# Mutations in a Minibinder for a Hemerythrin-like Domain

The target is a bacterial hemerythrin-like domain-containing protein.

Target sequence: MNIAIELPTAERALGDIARELPGAAAVFRRYGLDYCCGGSQTLGEAAAAAGIDARAVERDLAALSPSPAEAPEEPLPLIDHILTRYHETHRRELPELIALARRVEERHAEHPQVPRGLAHLLEHIAEAIEEHMVKEERILFPMMRAGGVPMIMGPIQVMEHEHVEHGERLRQLEALTRNHTPPADACTSWHALYAGTRKLVDDVMQHIHLENNVLFPQFSGGHY

Starting binder, 63 residues: SNESRKTAKKQLKMLEKQLPMLAKMVEEAEADPKATKSERKFARYMYDHVKEFVEMMKEELAR

Backbone model:
């Protein structure tokens, strides 16, 4: 039985809500709530820290339509989902996004709102995420598939720290793009660029959420 | 207690079977010219972490 269903929404952890309620991640993203690395905070705490009325968030959560869960919670199928939906996607999309960012920066170099340095930031993000994913694919996930070692909490904490660093880079990306908001006179390529940067942030946040709040807790329970 | 020791012995046996896999991961990371320093350090860290825990459990069970 899932006893989390019995708590008032404001007292529930962001990570739990995002795990249990399809569509909640998108709501949290609209309000700028960090459900992936800050998923242990309650909705009330996170809203207060952000200066947001928690009741508004609760109303938007209550308005969500039923939908299927994104991924199973069982470790092996979840690892497969993370690899195909997120690792493969990041590798495919980041090079295209970087190229588009370079083209927009060059074409609009004199525009007062041009996202100067965006391609460079995306290159840094891509390099960091790739190093992170290789460690998961070659070392961590195989150990988890083999039944999980009882004392992999230390290695998991290393990966969780890297997730915080990814989150910091995503905030820089949002600042540089004005939360993915192109200027009124933006060309089609600029609109496509910011649609891509928004998708990247959404995907990376959800990727981290599944690892931090669904997968890793199953292997880091109390010094086995 | 006997049940606690039995559980610990089972976990130790499982971990000892996993050490060769971790050692192979370290060897592969160190031999791969495309592996980053970060990947090599993480493989080594994972192996050392598990090996140290196995050694600690062996000492406790020998008491």
């Amino acid at each position: 039985m899932n006893i989390a269903i019995e708590l008032p929404t404001a007292e529930r952890a962001l990570g739990d809500i995002a795990r249990e309620l399809p569509g909640a991640a998108a709501v949290f993203r609209r309000y700028g709530l960090d459900y992936c690395c800050g998923g242990s905070q309650t909705l009330g705490e996170a809203a207060a820290a952000a200066g947001i009325d928690a009741r508004a968030v609760e109303r938007d959560l209550a308005a969500l339509s039923p939908s299927p869960a994104e991924a199973p919670e069982e470790p092996l199928p979840l690892i497969d989902h993370i690899l195909t939906r997120y690792h493969e996607t990041h590798r495919r999309e980041l090079p295209e996004l970087i190229a588009l960012a370079r083209r927009v920066e060059e074409r609009h170099a004199e525009h007062p709102q041009v996202p100067r340095g965006l391609a460079h930031l995306l290159e840094h993000i891509a390099e960091a995420i790739e190093e992170h994913m290789v460690k998961e694919e070659r070392i961590l996930f195989p150990m988890m598939r083999a039944g999980g070692v009882p004392m992999i909490m230390g290695p998991i904490q290393v990966m969780e720290h890297e997730h915080v660093e990814h989150g910091e880079r995503l905030r820089q990306l949002e600042a540089l793009t004005r939360n993915h908001t192109p200027p009124a006179d933006a060309c089609t390529s600029w609109h496509a660029l910011y649609a891509g940067t928004r998708k990247l942030v959404d995907d990376v946040m959800q990727h981290i959420h599944l690892e931090n709040n669904v997968l890793f807790p199953q292997f880091s329970g109390g010094h086995y | 207690s006997n049940e606690s020791r039995k559980t610990a012995k089972k976990q130790l046996k499982m971990l000892e079977k996993q050490l060769p896999m971790l050692a192979k991961m370290v060897e592969e990371a160190e031999a791969d010219p495309k592996a980053t320093k970060s990947e090599r350090k993480f493989a080594r860290y994972m192996y050392d972490h598990v090996k140290e825990f196995v050694e600690m459990m062996k000492e406790e069970l020998a008491r």

No binding measurement stands behind anything here: structures and outcomes alike are computed.

## F53Y

Q: The starting design is the first baseline. Its Phe53, on helix 2, packs against the target's Met151. What happens when F53Y adds a hydroxyl to that ring?

A: Predicted binding is about the same, so the baseline stays. Tyr53 still packs on Met151. Probably the aromatic ring does the work here, and the hydroxyl finds no new partner.

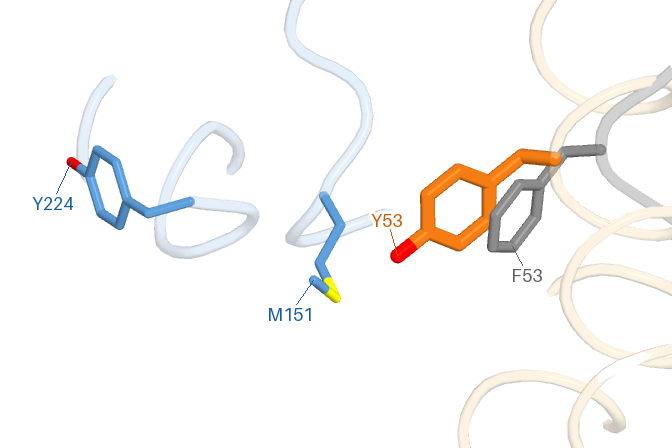
F53Y on the binder near the target's Met151 and Tyr224, with the old side chain in gray, the new one in orange and the target's residues in blue. Here and below, any dashes link polar atoms that lie close in one sampled model; the text goes by what most predictions agree on, which may be fewer bonds.

## F42A

Q: Phe42, on helix 2, lies against five target residues: Lys135, Ile139, Pro155, Val158 and Met159. What if F42A trims it to a methyl group?

A: The modelled interaction gets far weaker, and the baseline is kept. The binder no longer settles into a trustworthy position, so no new contacts can be read. A likely reason is the loss of a large nonpolar surface that Ala cannot replace.

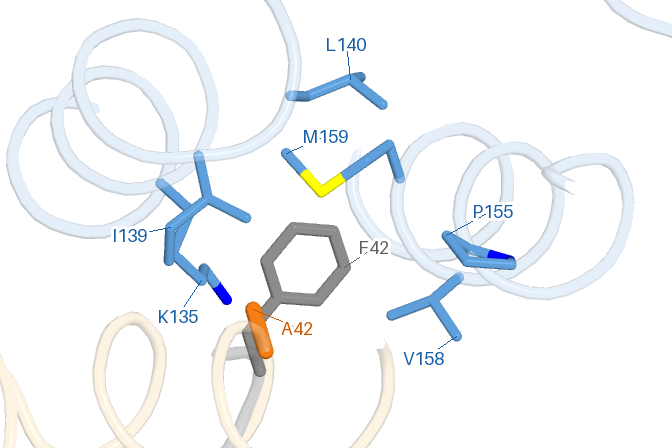
F42A, with the variant laid onto the earlier design's pose, near the target's Lys135, Ile139, Leu140, Pro155, Val158 and Met159.

## E39P + F42Y + Y45R

Q: Three helix 2 residues change together. Glu39 packs on the target's Val134 and forms a salt bridge with Arg138; Phe42 covers its five residues; Tyr45 packs on Gly154, Pro155 and Val158. Can the interface absorb all three mutations?

A: Far weaker predicted binding is the answer, and the baseline does not move. Again the model gives no reliable placement. Proline tends to disturb a helix, which may contribute, but the round cannot separate the three.

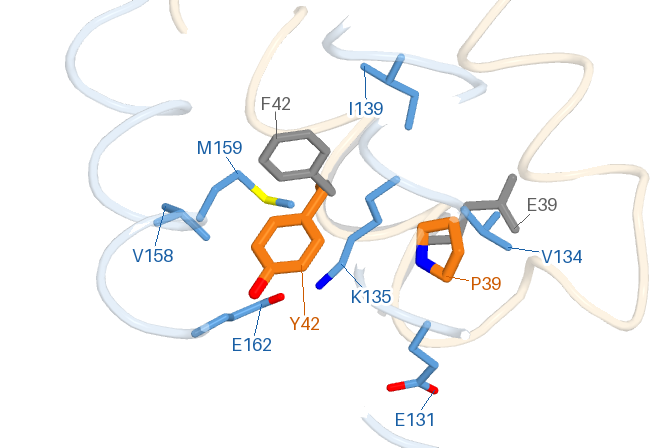
E39P and F42Y, with the variant laid onto the earlier design's pose, near the target's Glu131, Val134, Lys135, Ile139, Val158, Met159 and Glu162.

## M46A

Q: Met46, on helix 2, packs against the target's Ile139, Leu140 and Pro155. Does M46A, which removes most of that side chain, cost the design?

A: Predicted binding is stronger, and the Ala46 design becomes the new baseline. Ala46 now touches only Met143. Elsewhere, Leu15 loses its packing on Pro150 and Gln18 its packing on Met143. The contacts do not explain the gain; perhaps a smaller residue simply suits this spot better.

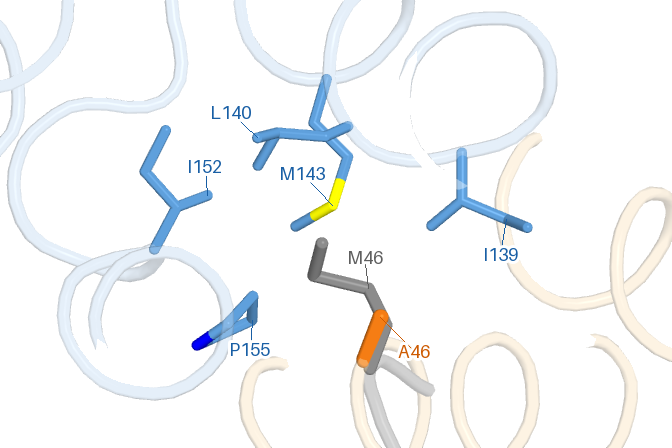
M46A near the target's Ile139, Leu140, Met143, Ile152 and Pro155.

## E39F

Q: In the new baseline, Glu39 still packs on the target's Val134 and pairs its negative charge with Arg138. What if E39F swaps charge for an aromatic ring?

A: There is no real change in the modelled interaction, and the baseline remains. The salt bridge goes, while Phe39 packs on Val134, Lys135, Arg138 and Ile139. His49 also gains packing on Met151, and Phe53 on Pro150. The wider nonpolar contact may offset the lost charge pair.

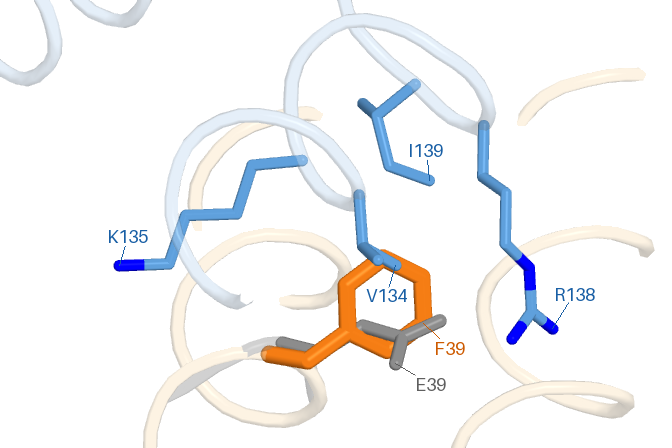
E39F near the target's Val134, Lys135, Arg138 and Ile139.

## Q18Y + L22F + F42Y

Q: On helix 1, Gln18 hydrogen-bonds through its side chain to the backbone of the target's Met143 and packs on Ala146, while Leu22 packs on Met143. On helix 2, Phe42 keeps its five contacts. Do three aromatic replacements help?

A: The predicted interaction is weaker, and the baseline holds. Tyr18 keeps Ala146 but loses the hydrogen bond; Phe22 touches Met143 and Ala146; Tyr42 retains all five contacts and adds a hydrogen bond to Pro155's backbone. Meanwhile Met21 loses Met143 and Ala146, and Glu39 leaves Arg138 to sit near the target's Glu131. Those like charges may hurt, though no single mutation can be blamed.

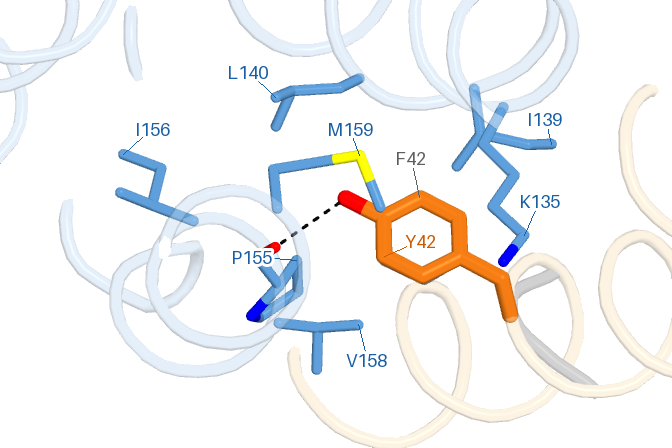
F42Y near the target's Lys135, Ile139, Leu140, Pro155, Ile156, Val158 and Met159.

## M25H

Q: Met25, on helix 1, packs on the target's Ile139 and Pro142. Can M25H, a more polar side chain, take over?

A: Modelled binding becomes far weaker, leaving the baseline in place. His25 forms a hydrogen bond to the backbone of Arg138 and still packs on Ile139, but Pro142 is lost. Gln18 also drops its hydrogen bond to Met143, and Ala46 its contact there. The likely lesson is that one polar contact does not repay the nonpolar packing given up.

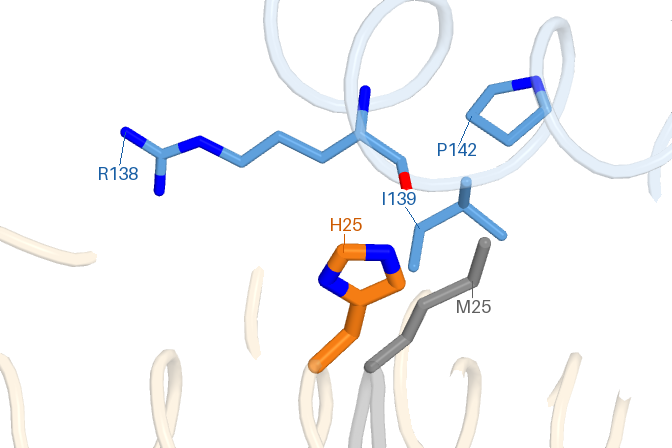
M25H near the target's Arg138, Ile139 and Pro142.

## Q11Y + S38L + Y45E

Q: Gln11, on helix 1, only grazes the target's Pro150 and Tyr224. At the start of helix 2, Ser38 packs on Glu131 and hydrogen-bonds to Lys135, while Tyr45 packs on Gly154, Pro155 and Val158. What do these three mutations do together?

A: Predicted binding falls steeply to far weaker, and the baseline stands. No dependable pose emerges. Glu45 would bring a charge to a largely nonpolar patch, a plausible problem, but the other two mutations could matter as well.

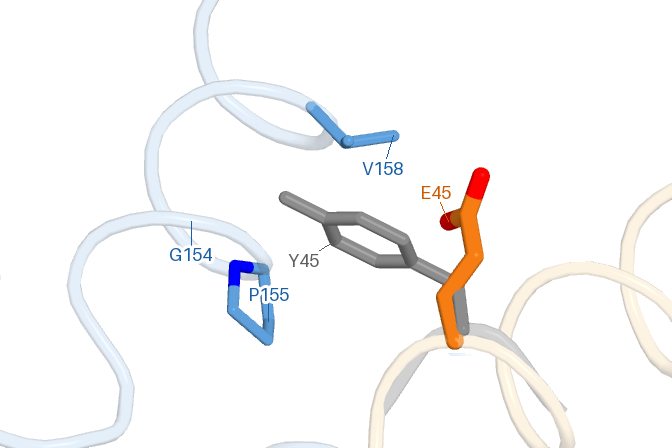
Y45E, with the variant laid onto the earlier design's pose, near the target's Gly154, Pro155 and Val158.

## A8D + A43I + Y45I

Q: Ala8, on helix 1, has no lasting target contact. Ala43, on helix 2, packs on the target's Ile139, and Tyr45 keeps its three neighbors. Would two Ile residues strengthen this face, with Asp at position 8?

A: Far weaker, says the model, and the baseline is unchanged. The pose is too uncertain to show new contacts. Ile43 may be too bulky where Ala fitted, yet the loss of Tyr45's ring is an equally open explanation.

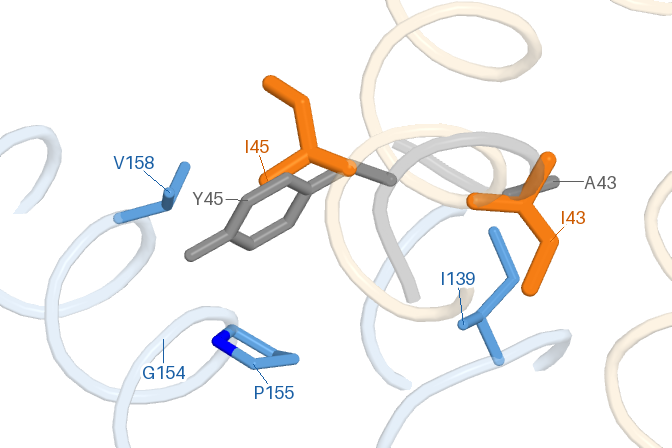
A43I and Y45I near the target's Ile139, Gly154, Pro155 and Val158.

## A43K

Q: Now position 43 changes alone. Small Ala43 packs on the target's Ile139; what does a long, positively charged Lys do there?

A: The modelled interaction gets far weaker, so Ala43 stays in the baseline. Once more, the binder has no confident placement. Both the length and the charge of Lys probably suit this nonpolar contact poorly, with the target's positively charged Arg138 nearby.

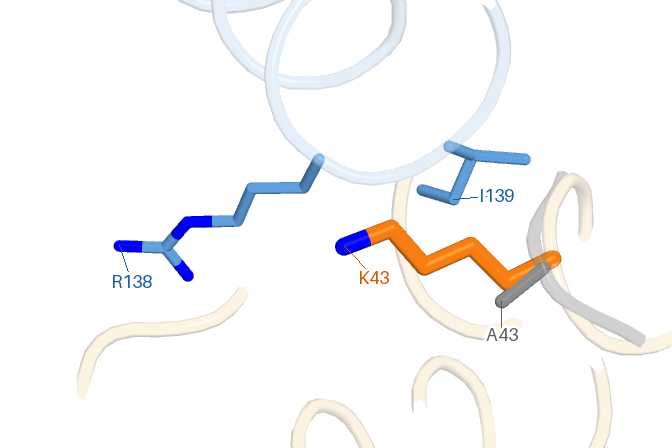
A43K, with the variant laid onto the earlier design's pose, near the target's Arg138 and Ile139.

## M14H + Q18M + H49L

Q: Met14, on helix 1, lightly brushes the target's Gly147 and Val149. Gln18 bonds to Met143's backbone and packs on Ala146. On helix 2, His49 bonds to Met151's backbone and packs on Pro155. What follows when all three change?

A: Predicted binding is stronger, and this triple mutant becomes the baseline. His14 gains a hydrogen bond to Gly148's backbone, Met18 packs on Ala146 and Val149, and Leu49 packs on Met151 and Pro155. Leu15 also packs on Pro150, and Val50 on Val149. Added nonpolar packing may outweigh the two lost hydrogen bonds, but the credit is shared.

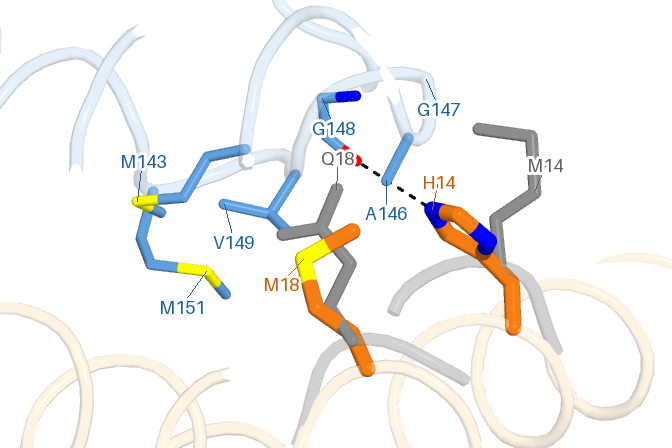
M14H and Q18M near the target's Met143, Ala146, Gly147, Gly148, Val149 and Met151.

## M21F + F42V + F53M

Q: Met21, on helix 1, packs on the target's Met143 and Ala146. Phe42 holds its five contacts, and Phe53 packs on Pro150 and Met151. Can these nonpolar residues be exchanged for others?

A: The prediction is far weaker binding, and the baseline survives. The binder adopts a different pose: Phe21 meets Met151, Val42 meets only Val149, and Met53 reaches Lys135, Ile139, Pro155 and Val158. Val42 may be too small to hold Phe42's place, though the round does not isolate it.

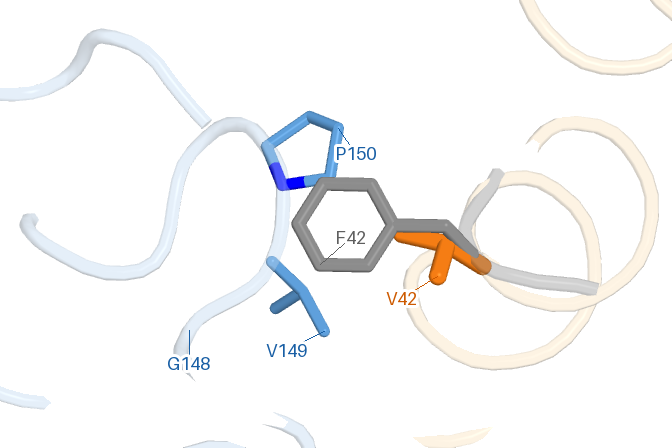
F42V, with the old binder laid onto the new pose, near the target's Gly148, Val149 and Pro150.

## M25Y + T36I + L49A

Q: Met25 packs on the target's Ile139 and Pro142; Thr36, in the loop, packs on and hydrogen-bonds to Glu131; Leu49 packs on Met151 and Pro155. What if all three change?

A: Modelled binding is far weaker, with the baseline retained. The pose shifts. Tyr25 keeps only Ile139, Ile36 has no steady contact, and Ala49 keeps only Met151. Gln11 gains hydrogen bonds to the backbones of Ala146 and Gly148, but His14 loses its own to Gly148; Leu15 trades Pro150 for Ala146. Ile cannot replace Thr36's side-chain hydrogen bond, one possible cause among several.

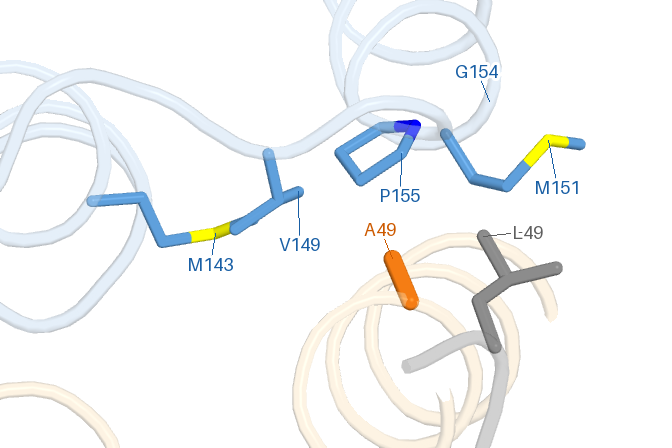
L49A near the target's Met143, Val149, Met151, Gly154 and Pro155.

## F42Y

Q: F42Y has appeared only in company. Alone, in the current baseline, does a hydroxyl on Phe42's ring matter, given its contacts with Lys135, Ile139, Pro155, Val158 and Met159?

A: It does: predicted binding is far weaker, and Phe42 remains in the baseline. In a different pose, Tyr42 hydrogen-bonds to Gly148's backbone and packs on Val149, losing all five old contacts. The added polarity may favor this other arrangement, but Tyr42 kept those contacts in the earlier triple mutant, so the cause is uncertain.

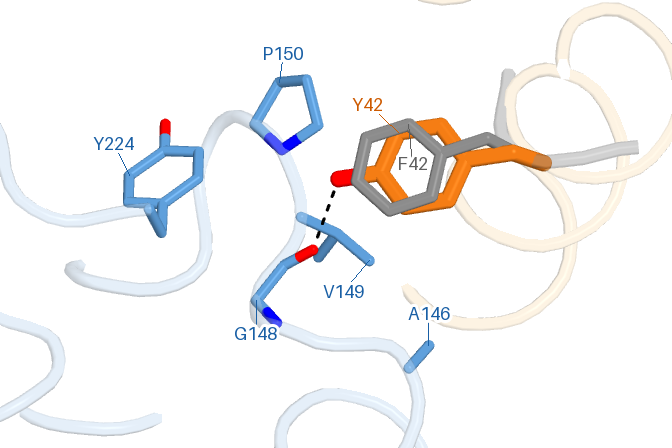
F42Y, with the old binder laid onto the new pose, near the target's Ala146, Gly148, Val149, Pro150 and Tyr224.

## M25Q + E39Y + V50F

Q: Met25 packs on Ile139 and Pro142, Glu39 packs on Val134 and pairs with Arg138, and Val50, on helix 2, packs on Val149 and Met151. How does the target receive Gln, Tyr and Phe instead?

A: Poorly, by prediction: binding is far weaker, and the baseline stays. Gln25 packs on Arg138 and Ile139 but misses Pro142. Tyr39 touches Val134, Lys135 and Arg138 without the salt bridge, and Phe50 trades Met151 for Met143. There are new contacts from His14, Met18 and Phe53, yet His14 loses its hydrogen bond, and Gln11 and Leu15 lose Pro150. Polar Gln25 may be a poor match for Met25's nonpolar site, but the mutations remain entangled.

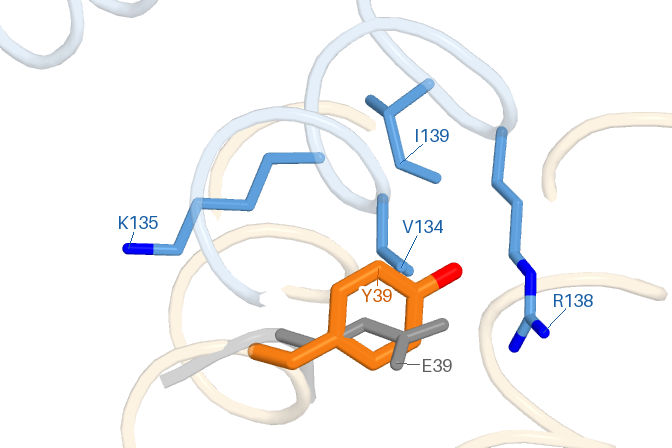
E39Y near the target's Val134, Lys135, Arg138 and Ile139.

## The final design

The last baseline is the overall best. It carries M14H + Q18M + M46A + H49L, and its predicted binding is far stronger than the starting design's.

Final binder: SNESRKTAKKQLKHLEKMLPMLAKMVEEAEADPKATKSERKFARYAYDLVKEFVEMMKEELAR

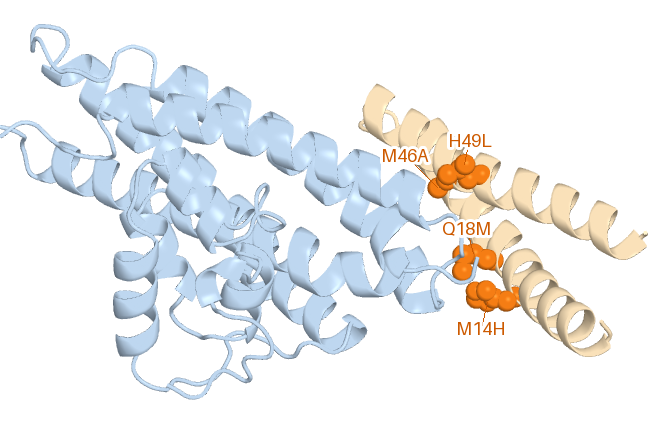
The whole final complex, with the target in pale blue, the binder in pale orange and the side chains that differ from the start as orange spheres.

## What this target wants from a binder

The predictions favor a nonpolar core with polar contacts at its edge. Position 42 is central: it wants Phe, since Ala and Tyr each fail alone. Position 25 favors Met against Ile139 and Pro142; His alone is costly, while Tyr and Gln appear only in weaker combinations. Position 43 should stay small and uncharged: Lys alone does badly, and Ile is doubtful. Ala also suits position 46 better than Met.

Position 53 accepts Phe or Tyr. Position 39 accepts Glu, which pairs with Arg138, or Phe, which packs more widely; Pro and Tyr there are tested only in combinations that do poorly. Tyr45, Thr36 and Ser38 are worth keeping, though the evidence is likewise shared with other mutations. His14, Met18 and Leu49 work as a set, with their separate contributions unknown.

What to avoid, then, is shrinking or adding polarity at position 42, putting His at position 25, or placing Lys at position 43. A new hydrogen bond is no guarantee of stronger predicted binding if the nonpolar packing around it is lost.